Researcher: The target is the bacterial small ribosomal subunit protein bS6: MRKYEGMIIIDPKLEEEKIKEKIEDVKKIIEKKGKIEKIDEWGKRQLAYPIKKREEGYYLVIEFEADGSVIQDLRKHMDIGTDYLRYMFIRR

The starting nanobody, numbered sequentially along its chain, is: DVQLQASGGGSVQAGGSLRLSCVASQNISGLGYVGWYRQVPGSQRERVALIFDGLPAYAGSVEGRFTISRDNAKNSIYLQMNNLKPEDSAVYYCRAAGDDEYWGQGTQVTVSS

The two are predicted to dock like this:
């Protein structure tokens, strides 16, 4: 198990309930093989440049411990469709 | 081993500006994450401004007032702080990360009303 930090930007045009679902999807993927330490929801923020024609994003930072394979599972999930505008994971 | 040296802090009156600098001892252009954090005594260190994968992001309390930038040619990370408020007083730490993470030693910012 290794410590990770993820920055995730969700489409701000989604309804609030759908944004919550997208956050829960991420949490469930992590919890299969890991443990969430902290979620820091920044909420809607201006983007420095447009992404997928959005000028805002719903930002969250998530700190977690997980098996190394969880990062690949997260990438696969977030690359499907357009609901996640951007993400990056770093090891701590 | 990468060392980060933070500087540029100081005392300023509310409404003023400061520019923080963070210089790395080695090339950090390959690290996709850089950021500035701040901490007041007795509190947890909080995220202030980040660049991740080329995208700047800001905490709500500083959005529109602070600007993060990096200059890979100078191995440096900057935080331009405008319209400073007493609530911005803290020790500011720079961070660079990828497969490993590195922290600066901090620089004190004090904003008086």
């Amino acid at each position: 198990m290794r410590k990770y930090e993820g920055m995730i930007i969700i489409d701000p045009k989604l309804e609030e309930e759908k944004i919550k679902e997208k956050i829960e999807d991420v949490k469930k993927i992590i919890e299969k093989k890991g443990k969430i330490e902290k979620i820091d929801e920044w909420g809607k923020r201006q983007l420095a440049y447009p992404i997928k024609k959005r000028e805002e994003g719903y930002y969250l930072v998530i700190e977690f411990e997980a098996d190394g394979s969880v990062i690949q599972d997260l990438r696969k999930h977030m690359d499907i469709g357009t609901d996640y505008l951007r993400y990056m994971f770093i090891r701590r | 081993d990468v060392q980060l040296q933070a500087s540029g802090g100081g005392s300023v009156q509310a409404g003023g500006s400061l520019r923080l600098s963070c210089v790395a001892s080695q090339n950090i252009s390959g690290l996709g994450y850089v950021g500035w954090y701040r901490q007041v005594p007795g509190s947890q260190r909080e995220r202030v401004a980040l660049i991740f994968d080329g995208l700047p992001a800001y905490a709500g309390s500083v959005e529109g007032r602070f600007t993060i930038s990096r200059d890979n040619a100078k191995n440096s990370i900057y935080l331009q702080m405008n319209n400073l408020k007493p609530e911005d007083s803290a020790v500011y730490y720079c961070r660079a990360a990828g497969d490993d993470e590195y922290w600066g030693q901090g620089t004190q910012v004090t904003v008086s009303s």

Modeller: Every structure and binding outcome here is a computational prediction, with no assay behind it.

Researcher: What does D53->I do in the binder's CDR2? The aspartate only grazes target Y49, R86 and M88.

Modeller: It is expected to make little difference, so the starting design remains the reference. Isoleucine rests against target M88 and its backbone hydrogen-bonds to Y49 and R86, apparently without net benefit.

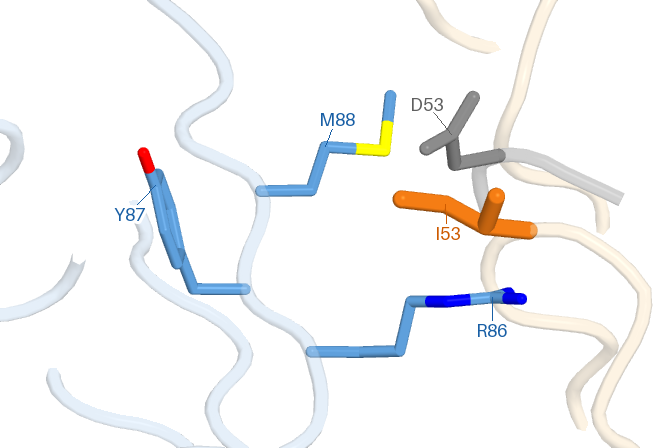
D53->I beside target R86, Y87 and M88, with the old side chain gray, the new one orange and target residues blue. Throughout, dashed lines are the polar contacts of just the one model drawn; the text goes by what most predictions agree on, which may be fewer bonds.

Researcher: How about G54->T with E101->D? The CDR2 glycine brushes target Y49, and the CDR3 glutamate lies against target R92.

Modeller: The pair is expected to help, and this design becomes the reference. T54 hydrogen-bonds to target Y49, while D101 keeps the R92 contact. The new bond may steady CDR2, but neither swap can be credited alone.

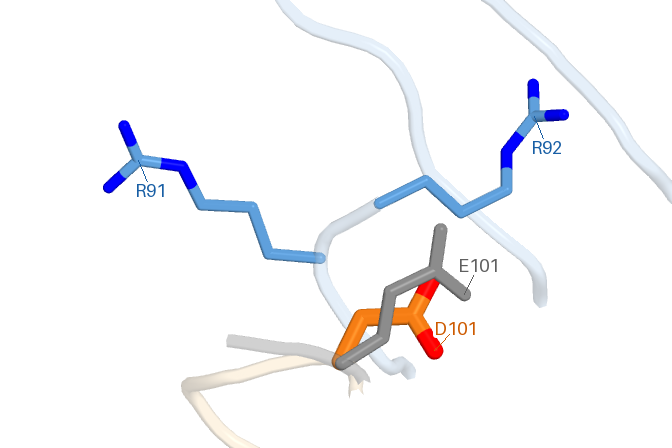
E101->D with target R91 and R92.

Researcher: Binder Y58 hydrogen-bonds to target R45 through its backbone. What happens with Y58->R?

Modeller: That is expected to hurt badly. The backbone bond survives, but binder D53 loses its backbone bonds to target Y49 and R86. The tyrosine may support the shape of CDR2, though the contacts leave the cause unclear.

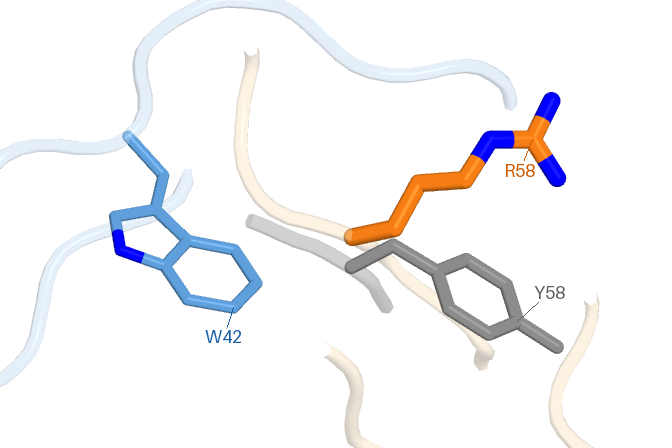
Y58->R with target W42.

Researcher: And L55->W? This CDR2 leucine nestles against the target loop at L47, Y49 and I51.

Modeller: Expected binding suffers greatly. Tryptophan touches target L47, I51 and R86 and hydrogen-bonds to the Y49 backbone, while binder D53 again loses its backbone bonds. The ring is probably too bulky to sit comfortably between the two loops.

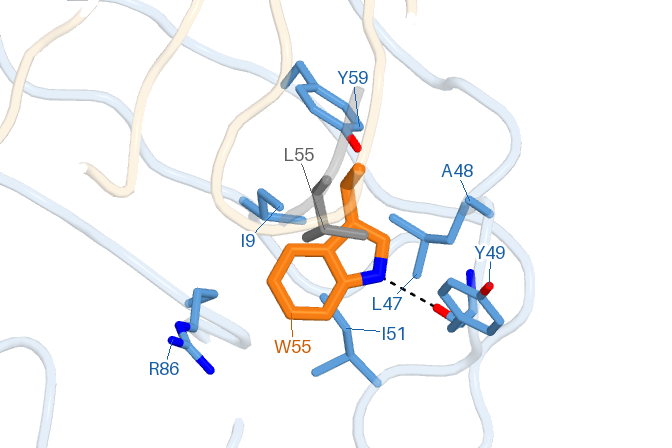
L55->W among target L47, Y49, I51 and R86.

Researcher: In the reference, binder D53 lies against target R86, forms a salt bridge with it, and makes backbone bonds to R86 and Y49. What about D53->S?

Modeller: No real change is expected, and the aspartate stays. Serine keeps only the backbone bond to target Y49, which suggests the R86 salt bridge is worth little.

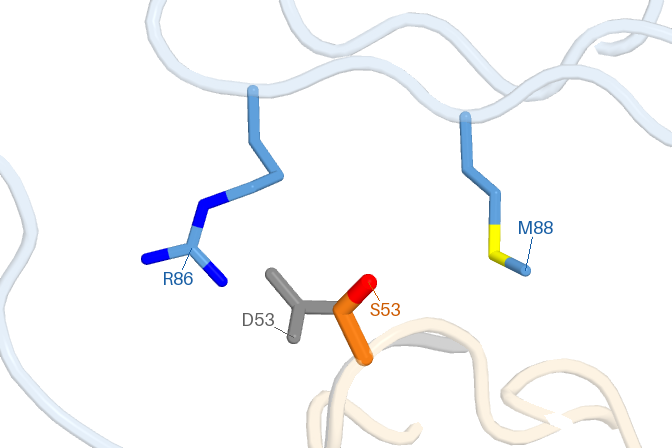
D53->S near target R86 and M88.

Researcher: What does L55->N do in place of the leucine's contacts with target L47, Y49 and I51?

Modeller: This swap is expected to help, giving a new reference. Asparagine still touches target L47 and Y49 and adds hydrogen bonds to the backbone of A48 and Y49. A compact amide probably suits the loop's exposed backbone groups. Binder D53 loses its backbone bonds here too, so that loss alone is unlikely to explain the earlier setbacks.

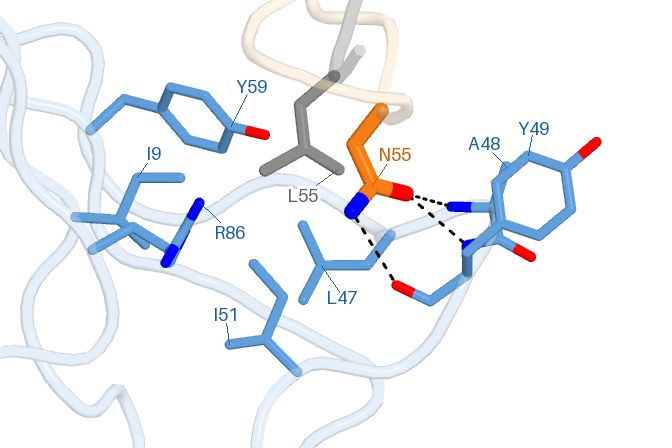
L55->N beside target L47, A48, Y49 and I51.

Researcher: Binder A57 sits against target W42 and Y59. How does A57->E fare?

Modeller: It is expected to hurt severely, and no reliable bound arrangement emerges. A longer, charged side chain likely finds neither room nor a charge partner against those aromatic rings.

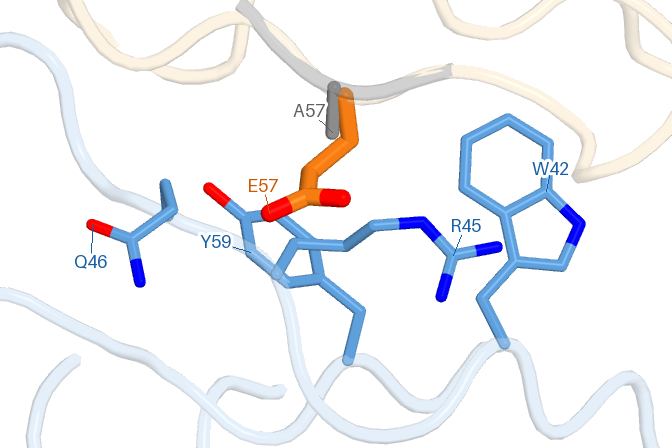
A57->E laid onto the earlier design's pose, near target W42, R45, Q46 and Y59.

Researcher: With N55 in place, binder D53 holds just its salt bridge to target R86. What does D53->S do now?

Modeller: Expected binding is about level, so the reference stands. Serine touches and hydrogen-bonds to target R86, while binder T54 slips off Y49. Position 53 again seems not to need a charge.

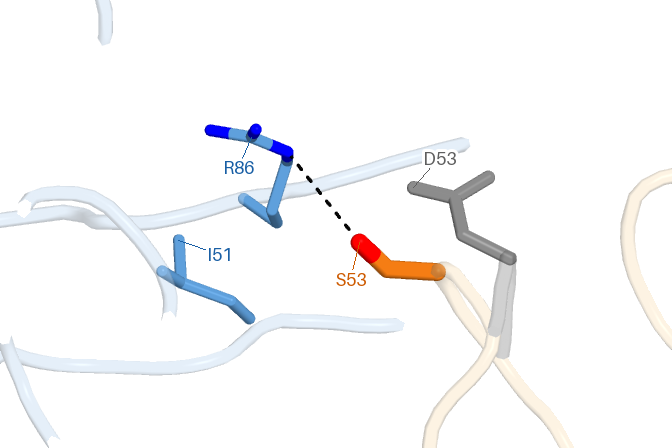
D53->S near target I51 and R86.

Researcher: In CDR1, G32 skims target M88, and Y33 covers target M7, M88 and I90. What about G32->F with Y33->R?

Modeller: Together they are expected to do major harm, leaving no dependable docked structure. Putting a charge where an aromatic ring covers a hydrophobic patch is a plausible cause, but the phenylalanine could also be responsible.

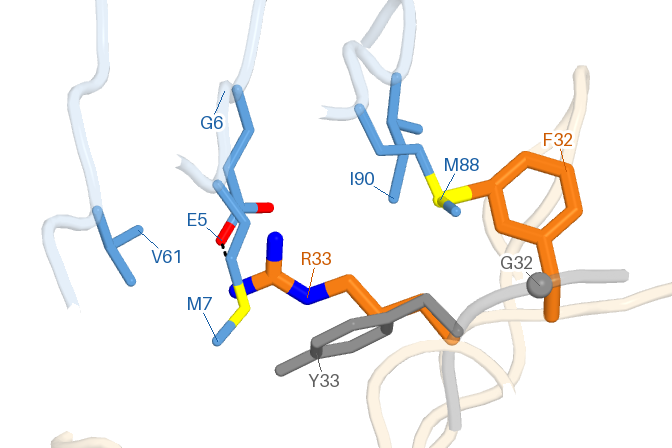
G32->F and Y33->R near target M7, M88 and I90.

Researcher: R95 in CDR3 forms a salt bridge with target E5. What follows from R95->G?

Modeller: Expected binding falls sharply, and the complex cannot be placed with confidence. Glycine removes the charge pair and may loosen the base of CDR3, so the arginine looks like an anchor.

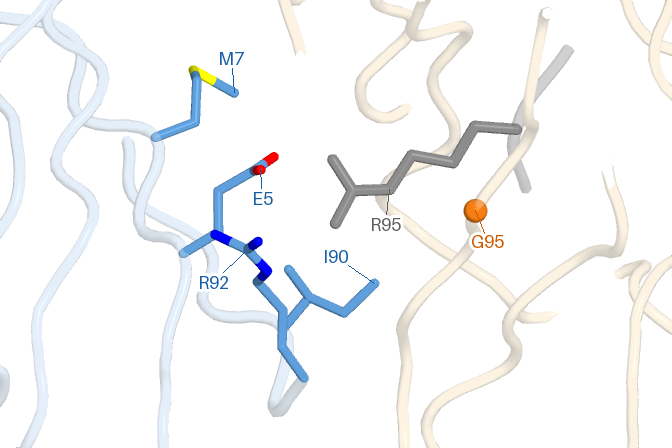
R95->G near target E5, M7, I90 and R92.

Researcher: And L31->F? That CDR1 leucine has no consistent contact with the target.

Modeller: It is expected neither to help nor to hurt, and is not kept. Phenylalanine makes no lasting contact either, so the extra hydrophobic surface presumably goes unused.

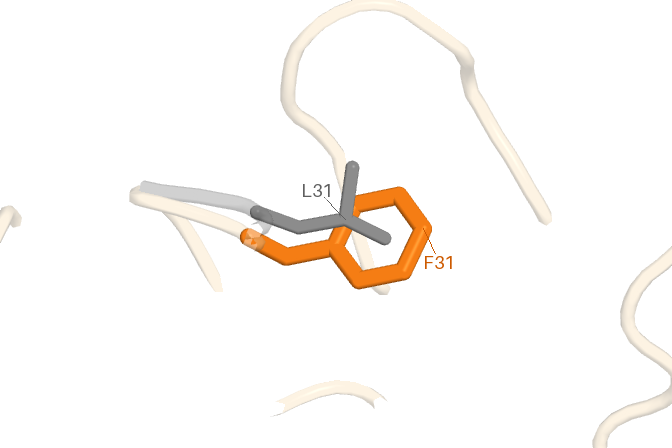
L31->F, with no target residue near enough to draw.

Researcher: Binder N55 touches target L47 and Y49 and bonds to the backbone of A48 and Y49. How does N55->Y compare?

Modeller: The swap is expected to hurt a great deal. Tyrosine reaches target Y49, I51 and R86 but gives up both hydrogen bonds, and binder R47 loses its salt bridge to target D40. As with tryptophan, a large ring seems a poor fit here.

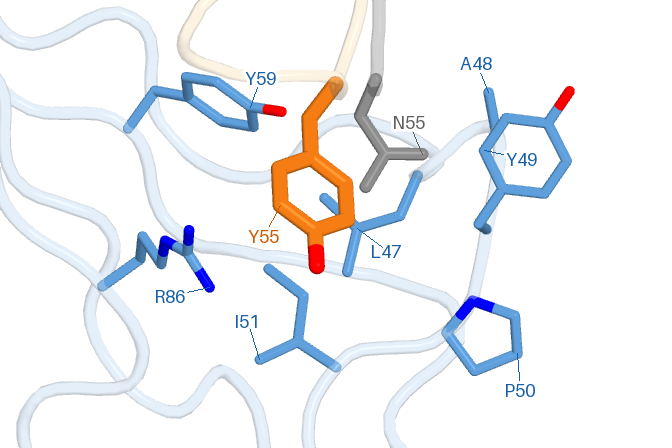
N55->Y among target L47, A48, Y49, I51 and R86.

Researcher: What about G32->R, where the binder's glycine has only a glancing contact with target M88?

Modeller: That is expected to help, and the design takes over as the reference. Arginine lies along target M88 and hydrogen-bonds to the Y87 backbone. Its long chain and polar tip seem to gain enough to offset the positive charge of nearby target R86.

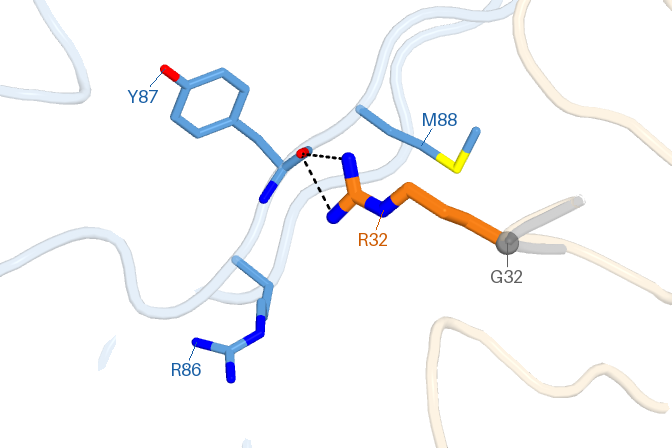
G32->R beside target R86, Y87 and M88.

Researcher: Suppose T54->G and N55->L restore the starting residues. Both binder positions now touch target Y49, and N55 also contacts L47 and bonds to the A48 and Y49 backbone.

Modeller: A large loss is expected. Leucine touches target L47, A48, Y49, I51 and Y59 and makes a backbone bond to Y59, while glycine hardly reaches the loop. Losing the amide's hydrogen bonds probably matters, given the earlier comparison at 55, and glycine's flexibility may add to the cost.

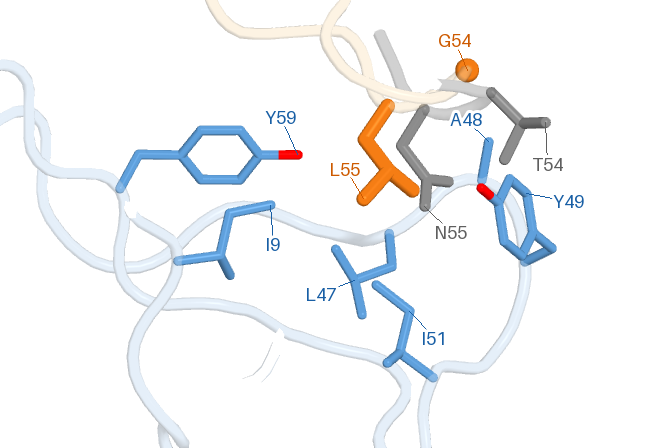
T54->G and N55->L near target L47, A48, Y49, I51 and Y59.

Researcher: How do L50->K and R95->T fare together? Binder L50 rests on target W42, and R95 pairs with target E5 while sitting close to R92.

Modeller: They are expected to hurt. Lysine takes over the salt bridge to target E5 and still touches W42, and threonine meets I90. But the binder shifts, and its R32 loses the bond to target Y87 while Y33 leaves M88. Supplying the charge from elsewhere apparently fails to preserve the fit, though the two swaps' effects cannot be separated.

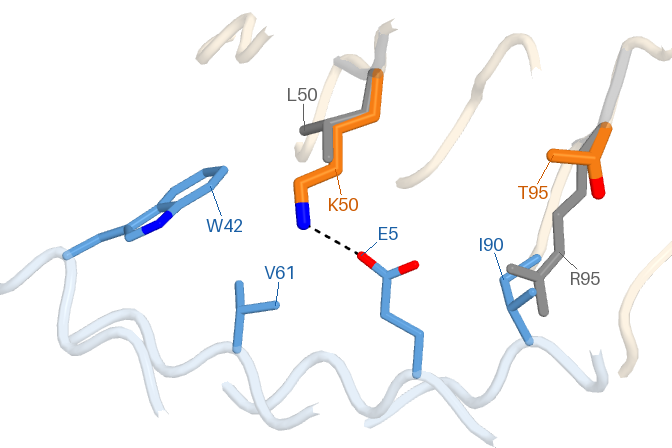
L50->K and R95->T, with the old binder laid onto the new pose, near target E5, W42, V61 and I90.

Researcher: Binder R32 lies on target M88 and bonds to the Y87 backbone, close to positively charged R86. What does R32->E do?

Modeller: Reversing the charge is expected to hurt. Glutamate keeps the M88 contact but loses the backbone bond and forms no salt bridge with target R86. Donating a hydrogen bond, which glutamate's carboxylate cannot do, seems to matter more here than charge matching.

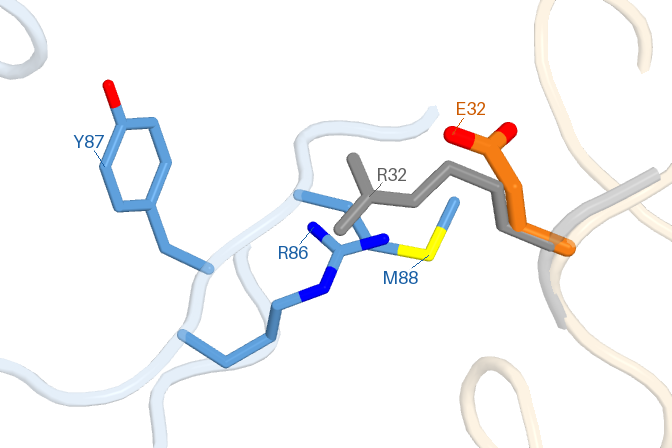
R32->E beside target R86, Y87 and M88.

Researcher: And T54->A, where the binder's threonine leans on target Y49?

Modeller: Expected binding is essentially unchanged, so threonine stays. Alanine touches target Y49 too, suggesting that a small side chain is enough and the hydroxyl is dispensable.

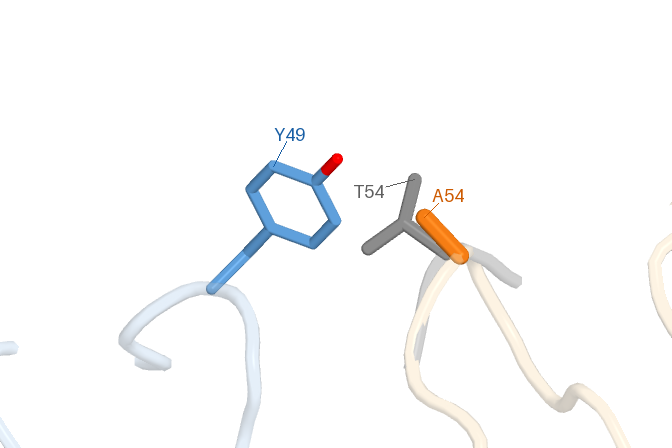
T54->A against target Y49.

Researcher: Which design comes out best overall?

Modeller: The one carrying G32->R, G54->T, L55->N and E101->D. It has a confidently modelled interface and is expected to bind far better than the starting nanobody.

Its sequence is: DVQLQASGGGSVQAGGSLRLSCVASQNISGLRYVGWYRQVPGSQRERVALIFDTNPAYAGSVEGRFTISRDNAKNSIYLQMNNLKPEDSAVYYCRAAGDDDYWGQGTQVTVSS

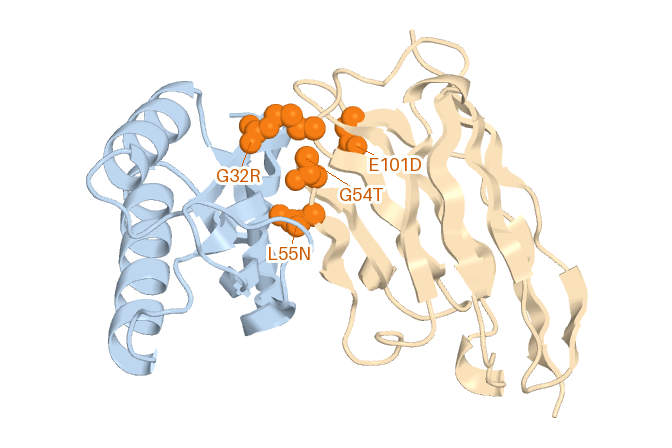
The whole final complex, with the target pale blue, the binder pale orange and side chains that differ from the start as orange spheres.

Researcher: So what does this target want from a binder?

Modeller: The predictions favor aromatic cover for the hydrophobic face of its sheet, with binder Y33 over target M7, M88 and I90, and F52 over M7, I9 and R86 through M88. Target E5 pairs with arginines at binder 95 and 47, the latter also reaching D40. F52 and R47 are never swapped, so their importance is inferred from contacts alone.

Around that core, the predictions favor side chains that hydrogen-bond to target backbone: a compact asparagine at binder 55 for A48 and Y49, and arginine at 32 for Y87. They also favor keeping alanine at binder 57, against target W42 and Y59, and tyrosine at 58. Threonine or alanine serves at 54, while 31 and 53 tolerate the swaps tried.

They argue against large rings at binder 55, glutamate at 32 or 57, arginine at 58, and removing R95. Touching more of the target does not by itself improve predicted binding.